The target is membrane-bound lysozyme inhibitor of c-type lysozyme, MliC: MKVPAVLCAVMAGPAMAEVVSCDLSGTLVRFEIERSQFAPPMNPNEPTQRRVTTVQMGDAQFPAEPIMMDNIRGFWAEGAGGSDIMMVMQGDGSAVYADTSTGARLTGTCEVSQ

The starting antibody Fv, with heavy (HC) and light (LC) chains each numbered sequentially, is: VH: QVQLVQSGAEVKKPGASVKVSCKAFGYTFTDYFIHWVRQAPGQGLEWVGWINPKRGKPNYAQKFQGRVTMTRDTSISTAYMELSRLRSDDTAVYYCARDDHYLNLNFAVVYWGQGTMVTVSS VL: DIQMTQSPSSVSASVGDRVTIACRASQSVSSYLNWYQQRPGKAPQLLIYAASTLQSGVPSRFSGSGSGTDFTLTINSLQPEDFATYYCQQEYLLPFTFGGGTKLEIK

The predicted pose of the binder on its target:
Amino acid sequence: MKVPAVLCAVMAGPAMAEVVSCDLSGTLVRFEIERSQFAPPMNPNEPTQRRVTTVQMGDAQFPAEPIMMDNIRGFWAEGAGGSDIMMVMQGDGSAVYADTSTGARLTGTCEVSQ
Amino acid sequence: QVQLVQSGAEVKKPGASVKVSCKAFGYTFTDYFIHWVRQAPGQGLEWVGWINPKRGKPNYAQKFQGRVTMTRDTSISTAYMELSRLRSDDTAVYYCARDDHYLNLNFAVVYWGQGTMVTVSS
Amino acid sequence: DIQMTQSPSSVSASVGDRVTIACRASQSVSSYLNWYQQRPGKAPQLLIYAASTLQSGVPSRFSGSGSGTDFTLTINSLQPEDFATYYCQQEYLLPFTFGGGTKLEIK
Repeated sequence: MKVPAVLCAVMAGPAMAEVVSCDLSGTLVRFEIERSQFAPPMNPNEPTQRRVTTVQMGDAQFPAEPIMMDNIRGFWAEGAGGSDIMMVMQGDGSAVYADTSTGARLTGTCEVSQ
Repeated sequence: QVQLVQSGAEVKKPGASVKVSCKAFGYTFTDYFIHWVRQAPGQGLEWVGWINPKRGKPNYAQKFQGRVTMTRDTSISTAYMELSRLRSDDTAVYYCARDDHYLNLNFAVVYWGQGTMVTVSS
Repeated sequence: DIQMTQSPSSVSASVGDRVTIACRASQSVSSYLNWYQQRPGKAPQLLIYAASTLQSGVPSRFSGSGSGTDFTLTINSLQPEDFATYYCQQEYLLPFTFGGGTKLEIK
């Protein structure tokens, strides 16, 4: 049996990760959000840590900065050719993905699981 | 509250350049795009371009490509638009504006600077 | 670039009237269409985004409709503060072009 399972339930346990899974008009998107990356720093003079996740989108995989506030989830990433790409899911699960080099959007829905 | 404060009016001769500044207050500057929109006297609105302040990445309307440069300085929460090789039909009020895309990926602009009149006289 | 055509270019109306303003895109912009109000000497203000969604703080007498290429702004029961110029803007693809404007004047 796992001895440290009780210790993982404290403040920094594995249950702090959320999985966001989306279908954006047939394009599948998946990424994780580590909730501990959004905890306020204990020392207010300490700089905010860089937040990272890996996004799987269709057959592609790329690093991104996760977004989490209230019921909102999403990411901000550098796309091909240095363009900015973003995705935002609302509390009702509706989501929009945008490529800001063209303004083009994909829409769909996401689910959040733990 | 969100506020965008622009530099003062400019009078220029044809062939010169102008650089307009836009200082942001009341929000995290790097979380929202800054748009630049101009309006010639008695005329309509024209989108010039935008910049992502987080990465300093601009996109321009093709009409201005090669003549406009949009930059920002995150240490002072300020965006800039420079337009070169000015001609009389560049006479306009130049607005900076912020969208609200962070929360809903909507690029409609909500907060506007007071505008900067640029006059190009031959 | 997507061209946006507004009609009419100007309209005269009285307080209490209902006014409609049309905006047509040169190609489909889905529902990515915004409406702005500009009073003389002021910066524009967002009224409607996503074709039909009222911006926070905008009176319910304003409404927007349409999708694809044909869009309408409707103002029910005009108030004195509604006499201004109105612009549509597409935000479907860069560059985010505006219509030519519709000036609403007191009759």

Every structure here, and every gain, loss or lack of change in binding, is computed rather than measured.

The first design is HC L105V/LC Y32P. HC L105 rests on MliC strand residues M86, V88, V96 and Y97 and makes a backbone hydrogen bond to MliC R105, which LC Y32 also contacts. The pair is predicted to diminish binding sharply. No reliable pose emerges, but valine may underfill the hydrophobic patch, and proline may distort its loop. The starting antibody remains the parent, the best design so far.

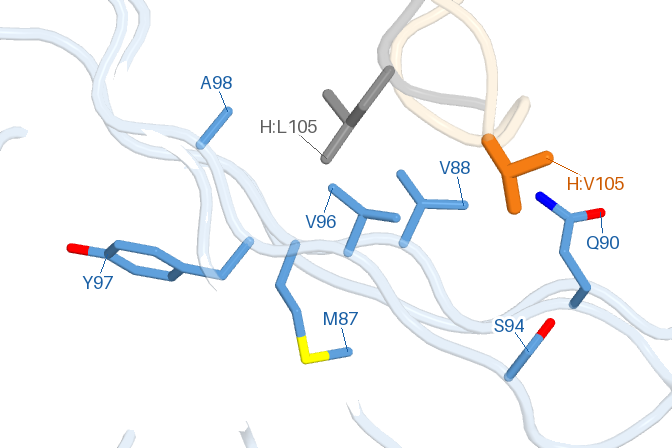
HC L105V is overlaid on the parent's pose near MliC V88, V96 and Y97, with the old side chain gray, the new orange and target residues blue. Each close-up shows one of several predicted models, with close polar atoms joined by dashes; the text goes by what most predictions agree on, which may be fewer bonds.

In HC N104D/LC L93I, the original asparagine grazes MliC Q90, while the leucine lies against MliC T102 and A104. Predicted affinity is essentially unchanged, and neither mutation is kept. Aspartate also grazes Q90, and isoleucine retains only light contact with T102, suggesting that neither position bears much load in this pose.

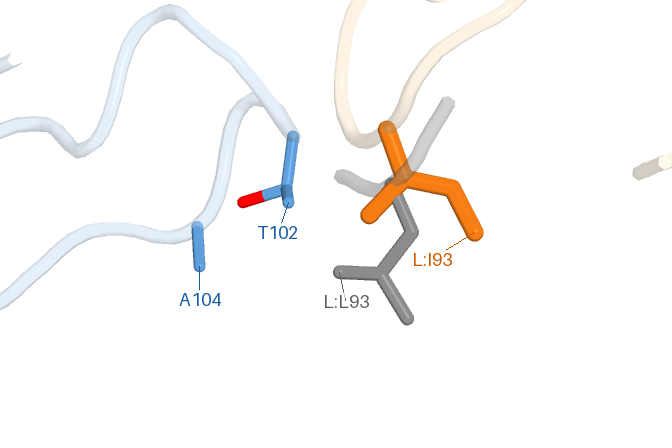
LC L93I is shown beside MliC T102 and A104.

HC N59T/L105Y changes an asparagine that skims MliC T100 and S101, along with the leucine on the hydrophobic patch. This is expected to reduce affinity greatly. Threonine skims the same residues. Tyrosine hydrogen-bonds to the MliC V96 backbone but loses the Y97 packing and the bond to MliC R105, so its larger, polar ring may fit poorly.

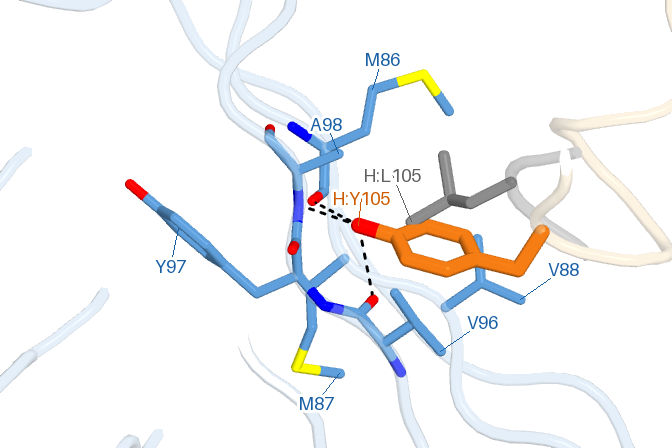
HC L105Y appears with MliC M86, V88, V96 and Y97.

HC R55L/L105K replaces the same leucine and an arginine that forms salt bridges with MliC E78 and D84. Predicted binding falls steeply, and there is no trustworthy pose to inspect. Either change could be costly: one removes a charge from acidic partners, and the other brings a charge to a nonpolar surface.

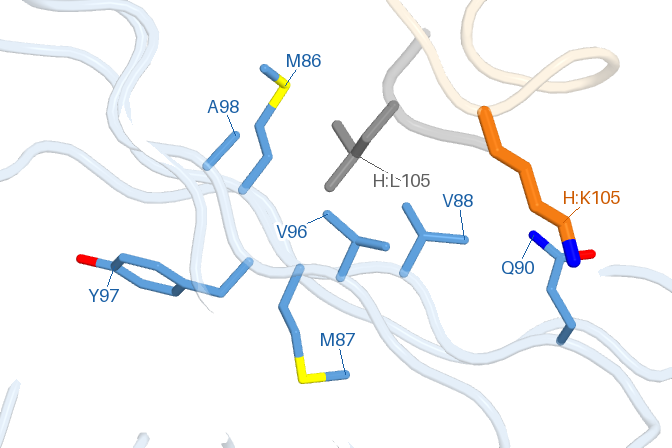
HC L105K is overlaid on the parent's pose among MliC M86, V88 and V96.

Next comes HC N52R/LC S30R. HC N52 contacts MliC W76 and hydrogen-bonds to D84, whereas LC S30 has no stable partner. The design is expected to enhance affinity and becomes the parent. HC R52 stays against W76 and forms salt bridges with MliC E65 and D84, while LC R30 just reaches MliC R105. HC T28 and Y32 also gain contacts with MliC E46. A long cation reaching two carboxylates is the likeliest explanation, although the mutations are not tested separately.

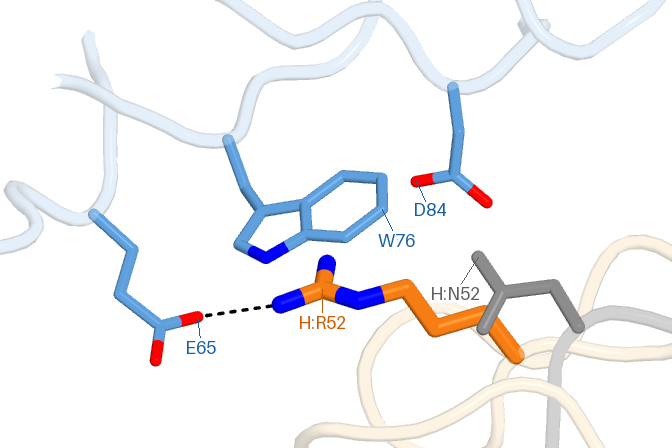
HC N52R is drawn with MliC E65, W76 and D84.

HC N106D/LC L94I alters an asparagine that brushes MliC R105 and a leucine that meets MliC T102 through packing and a backbone hydrogen bond. Together they are predicted to diminish binding. Both new residues preserve those interactions, so local contacts do not explain the loss, though the contacts with MliC E46 disappear.

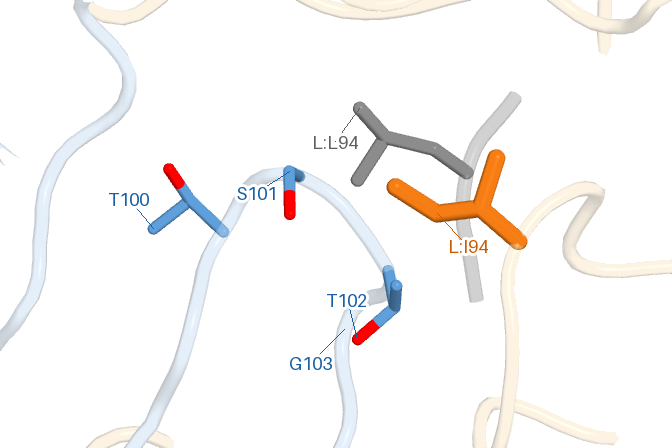
LC L94I is shown along MliC T100 to G103.

Before the mutations HC R55A/LC L94F, the arginine lies against MliC A77 and E78 and pairs with D84, and the leucine holds MliC T102. A large reduction in affinity is expected. The pose shifts, leaving alanine with only glancing contacts and phenylalanine on MliC T100. Losing the salt bridge, the backbone bond to T102, or both could account for this.

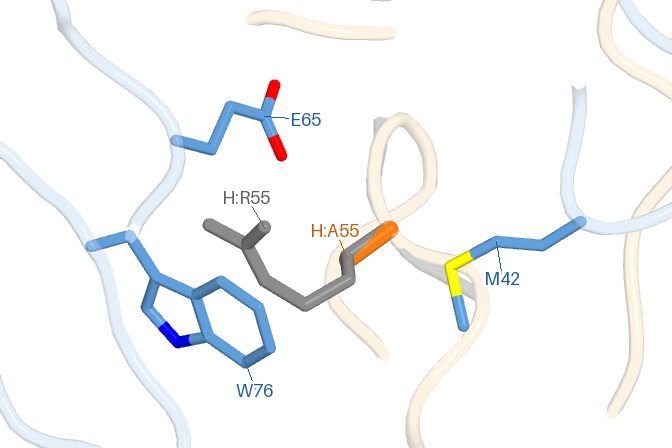
HC R55A appears near MliC E65 and W76, with the parent overlaid on the new pose.

HC L103K/LC L93I replaces two leucines. The first contacts MliC P47 and I72 and makes a backbone hydrogen bond to MliC Q90; the second touches MliC A104. This design is predicted to boost binding, and both mutations are carried forward. In a shifted pose, lysine merely grazes Q90, but isoleucine settles against MliC T102 and G103, and HC F33 regains MliC M86. The E46 contacts are lost here too, so they seem dispensable. Since LC L93I also appears in the earlier neutral design, the benefit may come from reseating the whole interface.

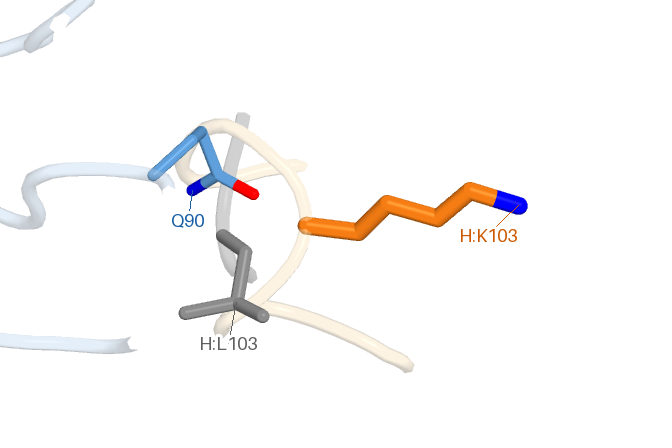
HC L103K is shown by MliC Q90, with the previous parent overlaid on the new pose.

In this parent, HC R52 pairs with MliC E65 and leans on W76, while HC N104 now packs against MliC Q90. Changing them with HC R52N/N104D is expected to reduce affinity substantially. The restored asparagine loses the salt bridge and scarcely reaches W76, and aspartate only skims Q90 and V96. Both losses probably contribute.

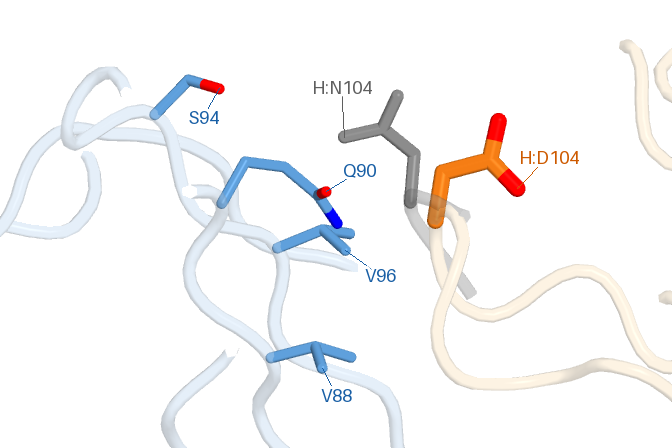
HC N104D is drawn with MliC V88, Q90, S94 and V96.

HC N104D/LC V29I combines the same change beside MliC Q90 with one at a valine that has no steady target contact. The pair is predicted to diminish binding strongly. Isoleucine stays out of contact, aspartate loosens from Q90, and HC Y102 loses its backbone bond to that glutamine. Aspartate may be less tolerable now that the position sits closer to the target, though an indirect effect of LC V29I remains possible.

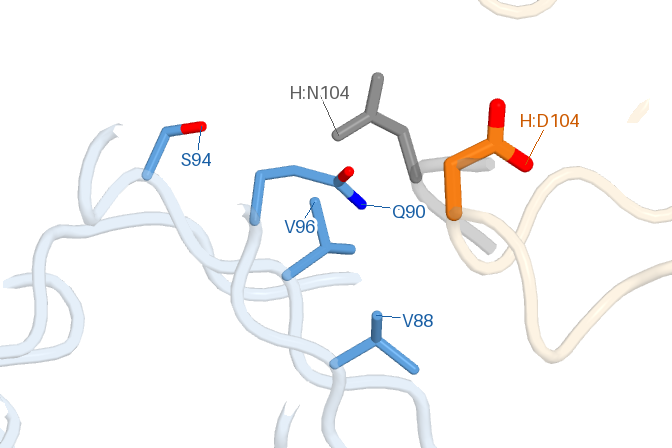
HC N104D appears beside MliC V88 and Q90.

HC K103L/LC Y92K reverts the lysine that grazes MliC Q90 and replaces a tyrosine that lies on MliC G103 and hydrogen-bonds with G103 and R105. Predicted binding declines. The restored leucine also just grazes Q90, while LC K92 makes only faint contacts, so the tyrosine's lost packing and hydrogen bonds are the more likely cause.

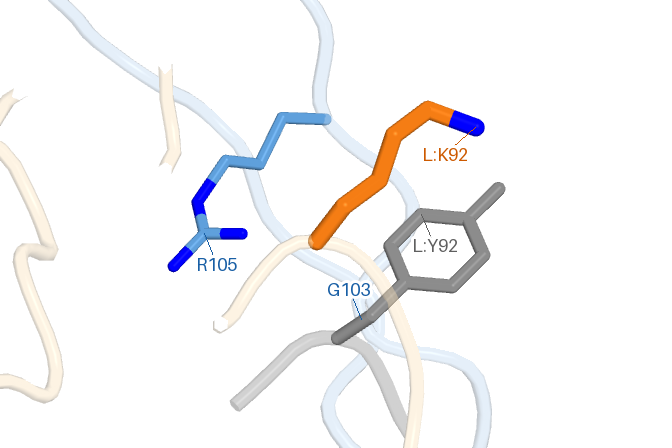
LC Y92K is shown with MliC G103 and R105.

HC Y102L/F107Y changes two aromatics, the tyrosine on MliC I67 and M69 and the phenylalanine on MliC M86 and T100. The design is expected to reduce affinity. HC Y107 keeps both partners, but HC L102 gives up I67 while retaining M69 and the backbone bond to MliC Q90. Leucine may be too small to span this surface.

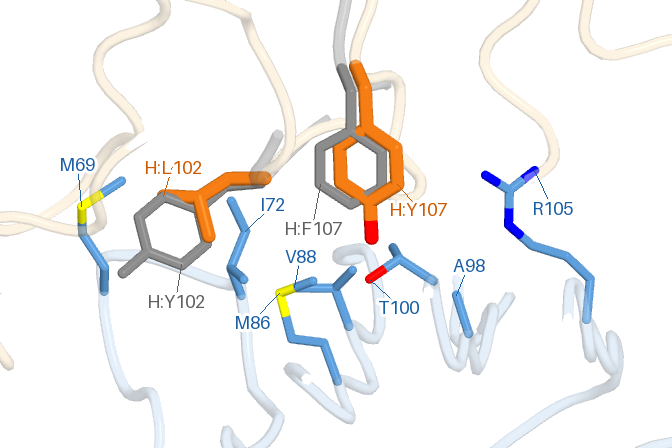
HC Y102L/F107Y is drawn with MliC M69, M86 and T100.

Both arginines replaced in HC R52V/R55Y form salt bridges with MliC E65, although HC R55 also sits near the like-charged MliC R50. The mutations are predicted to diminish binding severely. Valine makes no stable contact, tyrosine lies against MliC E65 and W76, and HC K54 loses its own bridge to E65. Packing apparently cannot substitute for these charge pairs.

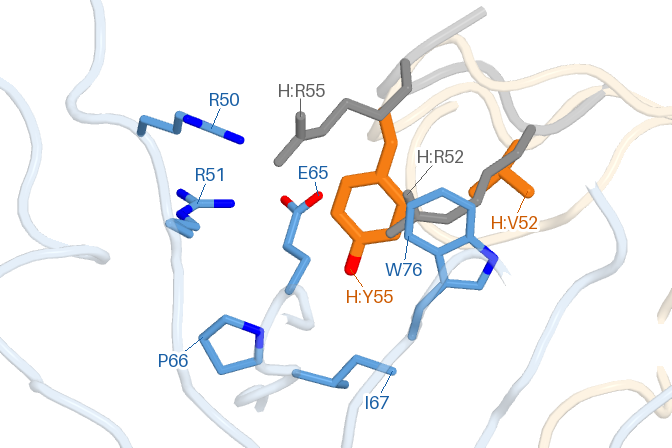
HC R52V/R55Y appears among MliC R50, R51, E65 and W76.

HC N104D/LC R30S alters the asparagine against MliC Q90 and reverts an arginine that brushes MliC G103 and R105. Affinity is expected to drop. Serine has no steady contact, and aspartate again loosens from Q90. All three designs carrying HC N104D on this parent fare worse, which implicates it without isolating it.

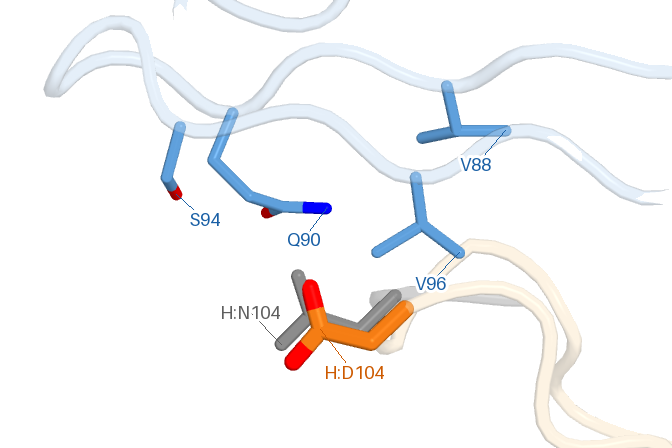
HC N104D is shown near MliC Q90 and V96.

HC R52M/LC E91Q neutralizes the arginine on MliC E65 and W76 and a glutamate whose backbone bonds to MliC R105. This is predicted to diminish binding. Glutamine keeps the backbone bond and methionine still covers W76, but the bridges from HC positions 52 and 54 to E65 vanish, again suggesting that positive charge matters here.

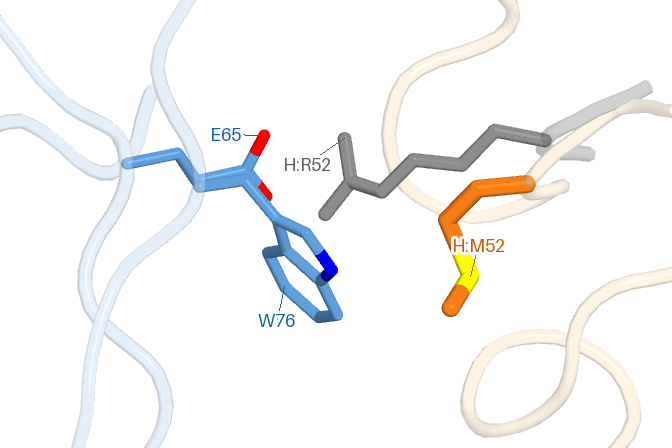
HC R52M is drawn with MliC E65 and W76.

The best design overall carries HC N52R/L103K and LC S30R/L93I, and is expected to enhance affinity greatly over the start: VH: QVQLVQSGAEVKKPGASVKVSCKAFGYTFTDYFIHWVRQAPGQGLEWVGWIRPKRGKPNYAQKFQGRVTMTRDTSISTAYMELSRLRSDDTAVYYCARDDHYKNLNFAVVYWGQGTMVTVSS VL: DIQMTQSPSSVSASVGDRVTIACRASQSVRSYLNWYQQRPGKAPQLLIYAASTLQSGVPSRFSGSGSGTDFTLTINSLQPEDFATYYCQQEYILPFTFGGGTKLEIK

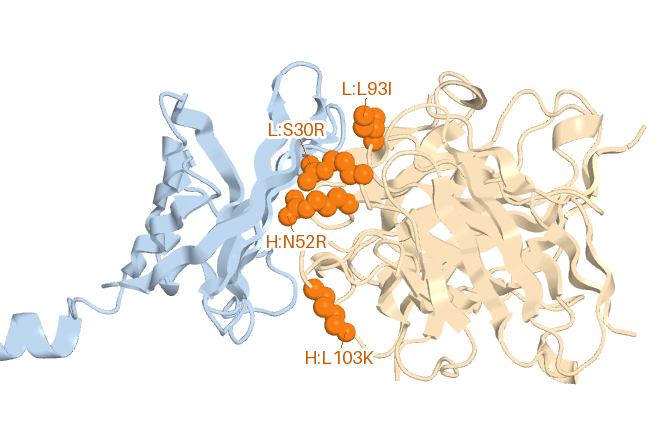
The final complex shows MliC in pale blue and the antibody in pale orange, with mutated side chains as orange spheres.

The predictions favor a binder that meets MliC's acidic residues with long, positive side chains: HC R52, K54 and R55 around E65, and HC K57 at D84. The nonpolar strand surface is best covered by leucine at HC 105, on MliC M86, V88 and V96 to A98, flanked by the aromatics HC Y102 and F107. Along MliC T100 to R105, the models favor packing from LC Y32, Y92, I93 and L94, supported by backbone hydrogen bonds, while neutral HC N104 suits MliC Q90.

Because mutations come in pairs, each individual preference is an inference. Within that limit, the predictions argue against removing the charge at HC 52 or 55, putting valine, tyrosine or lysine at HC 105, giving up the ring at HC 102 or LC 92, and placing aspartate at HC 104 once that position packs against the target.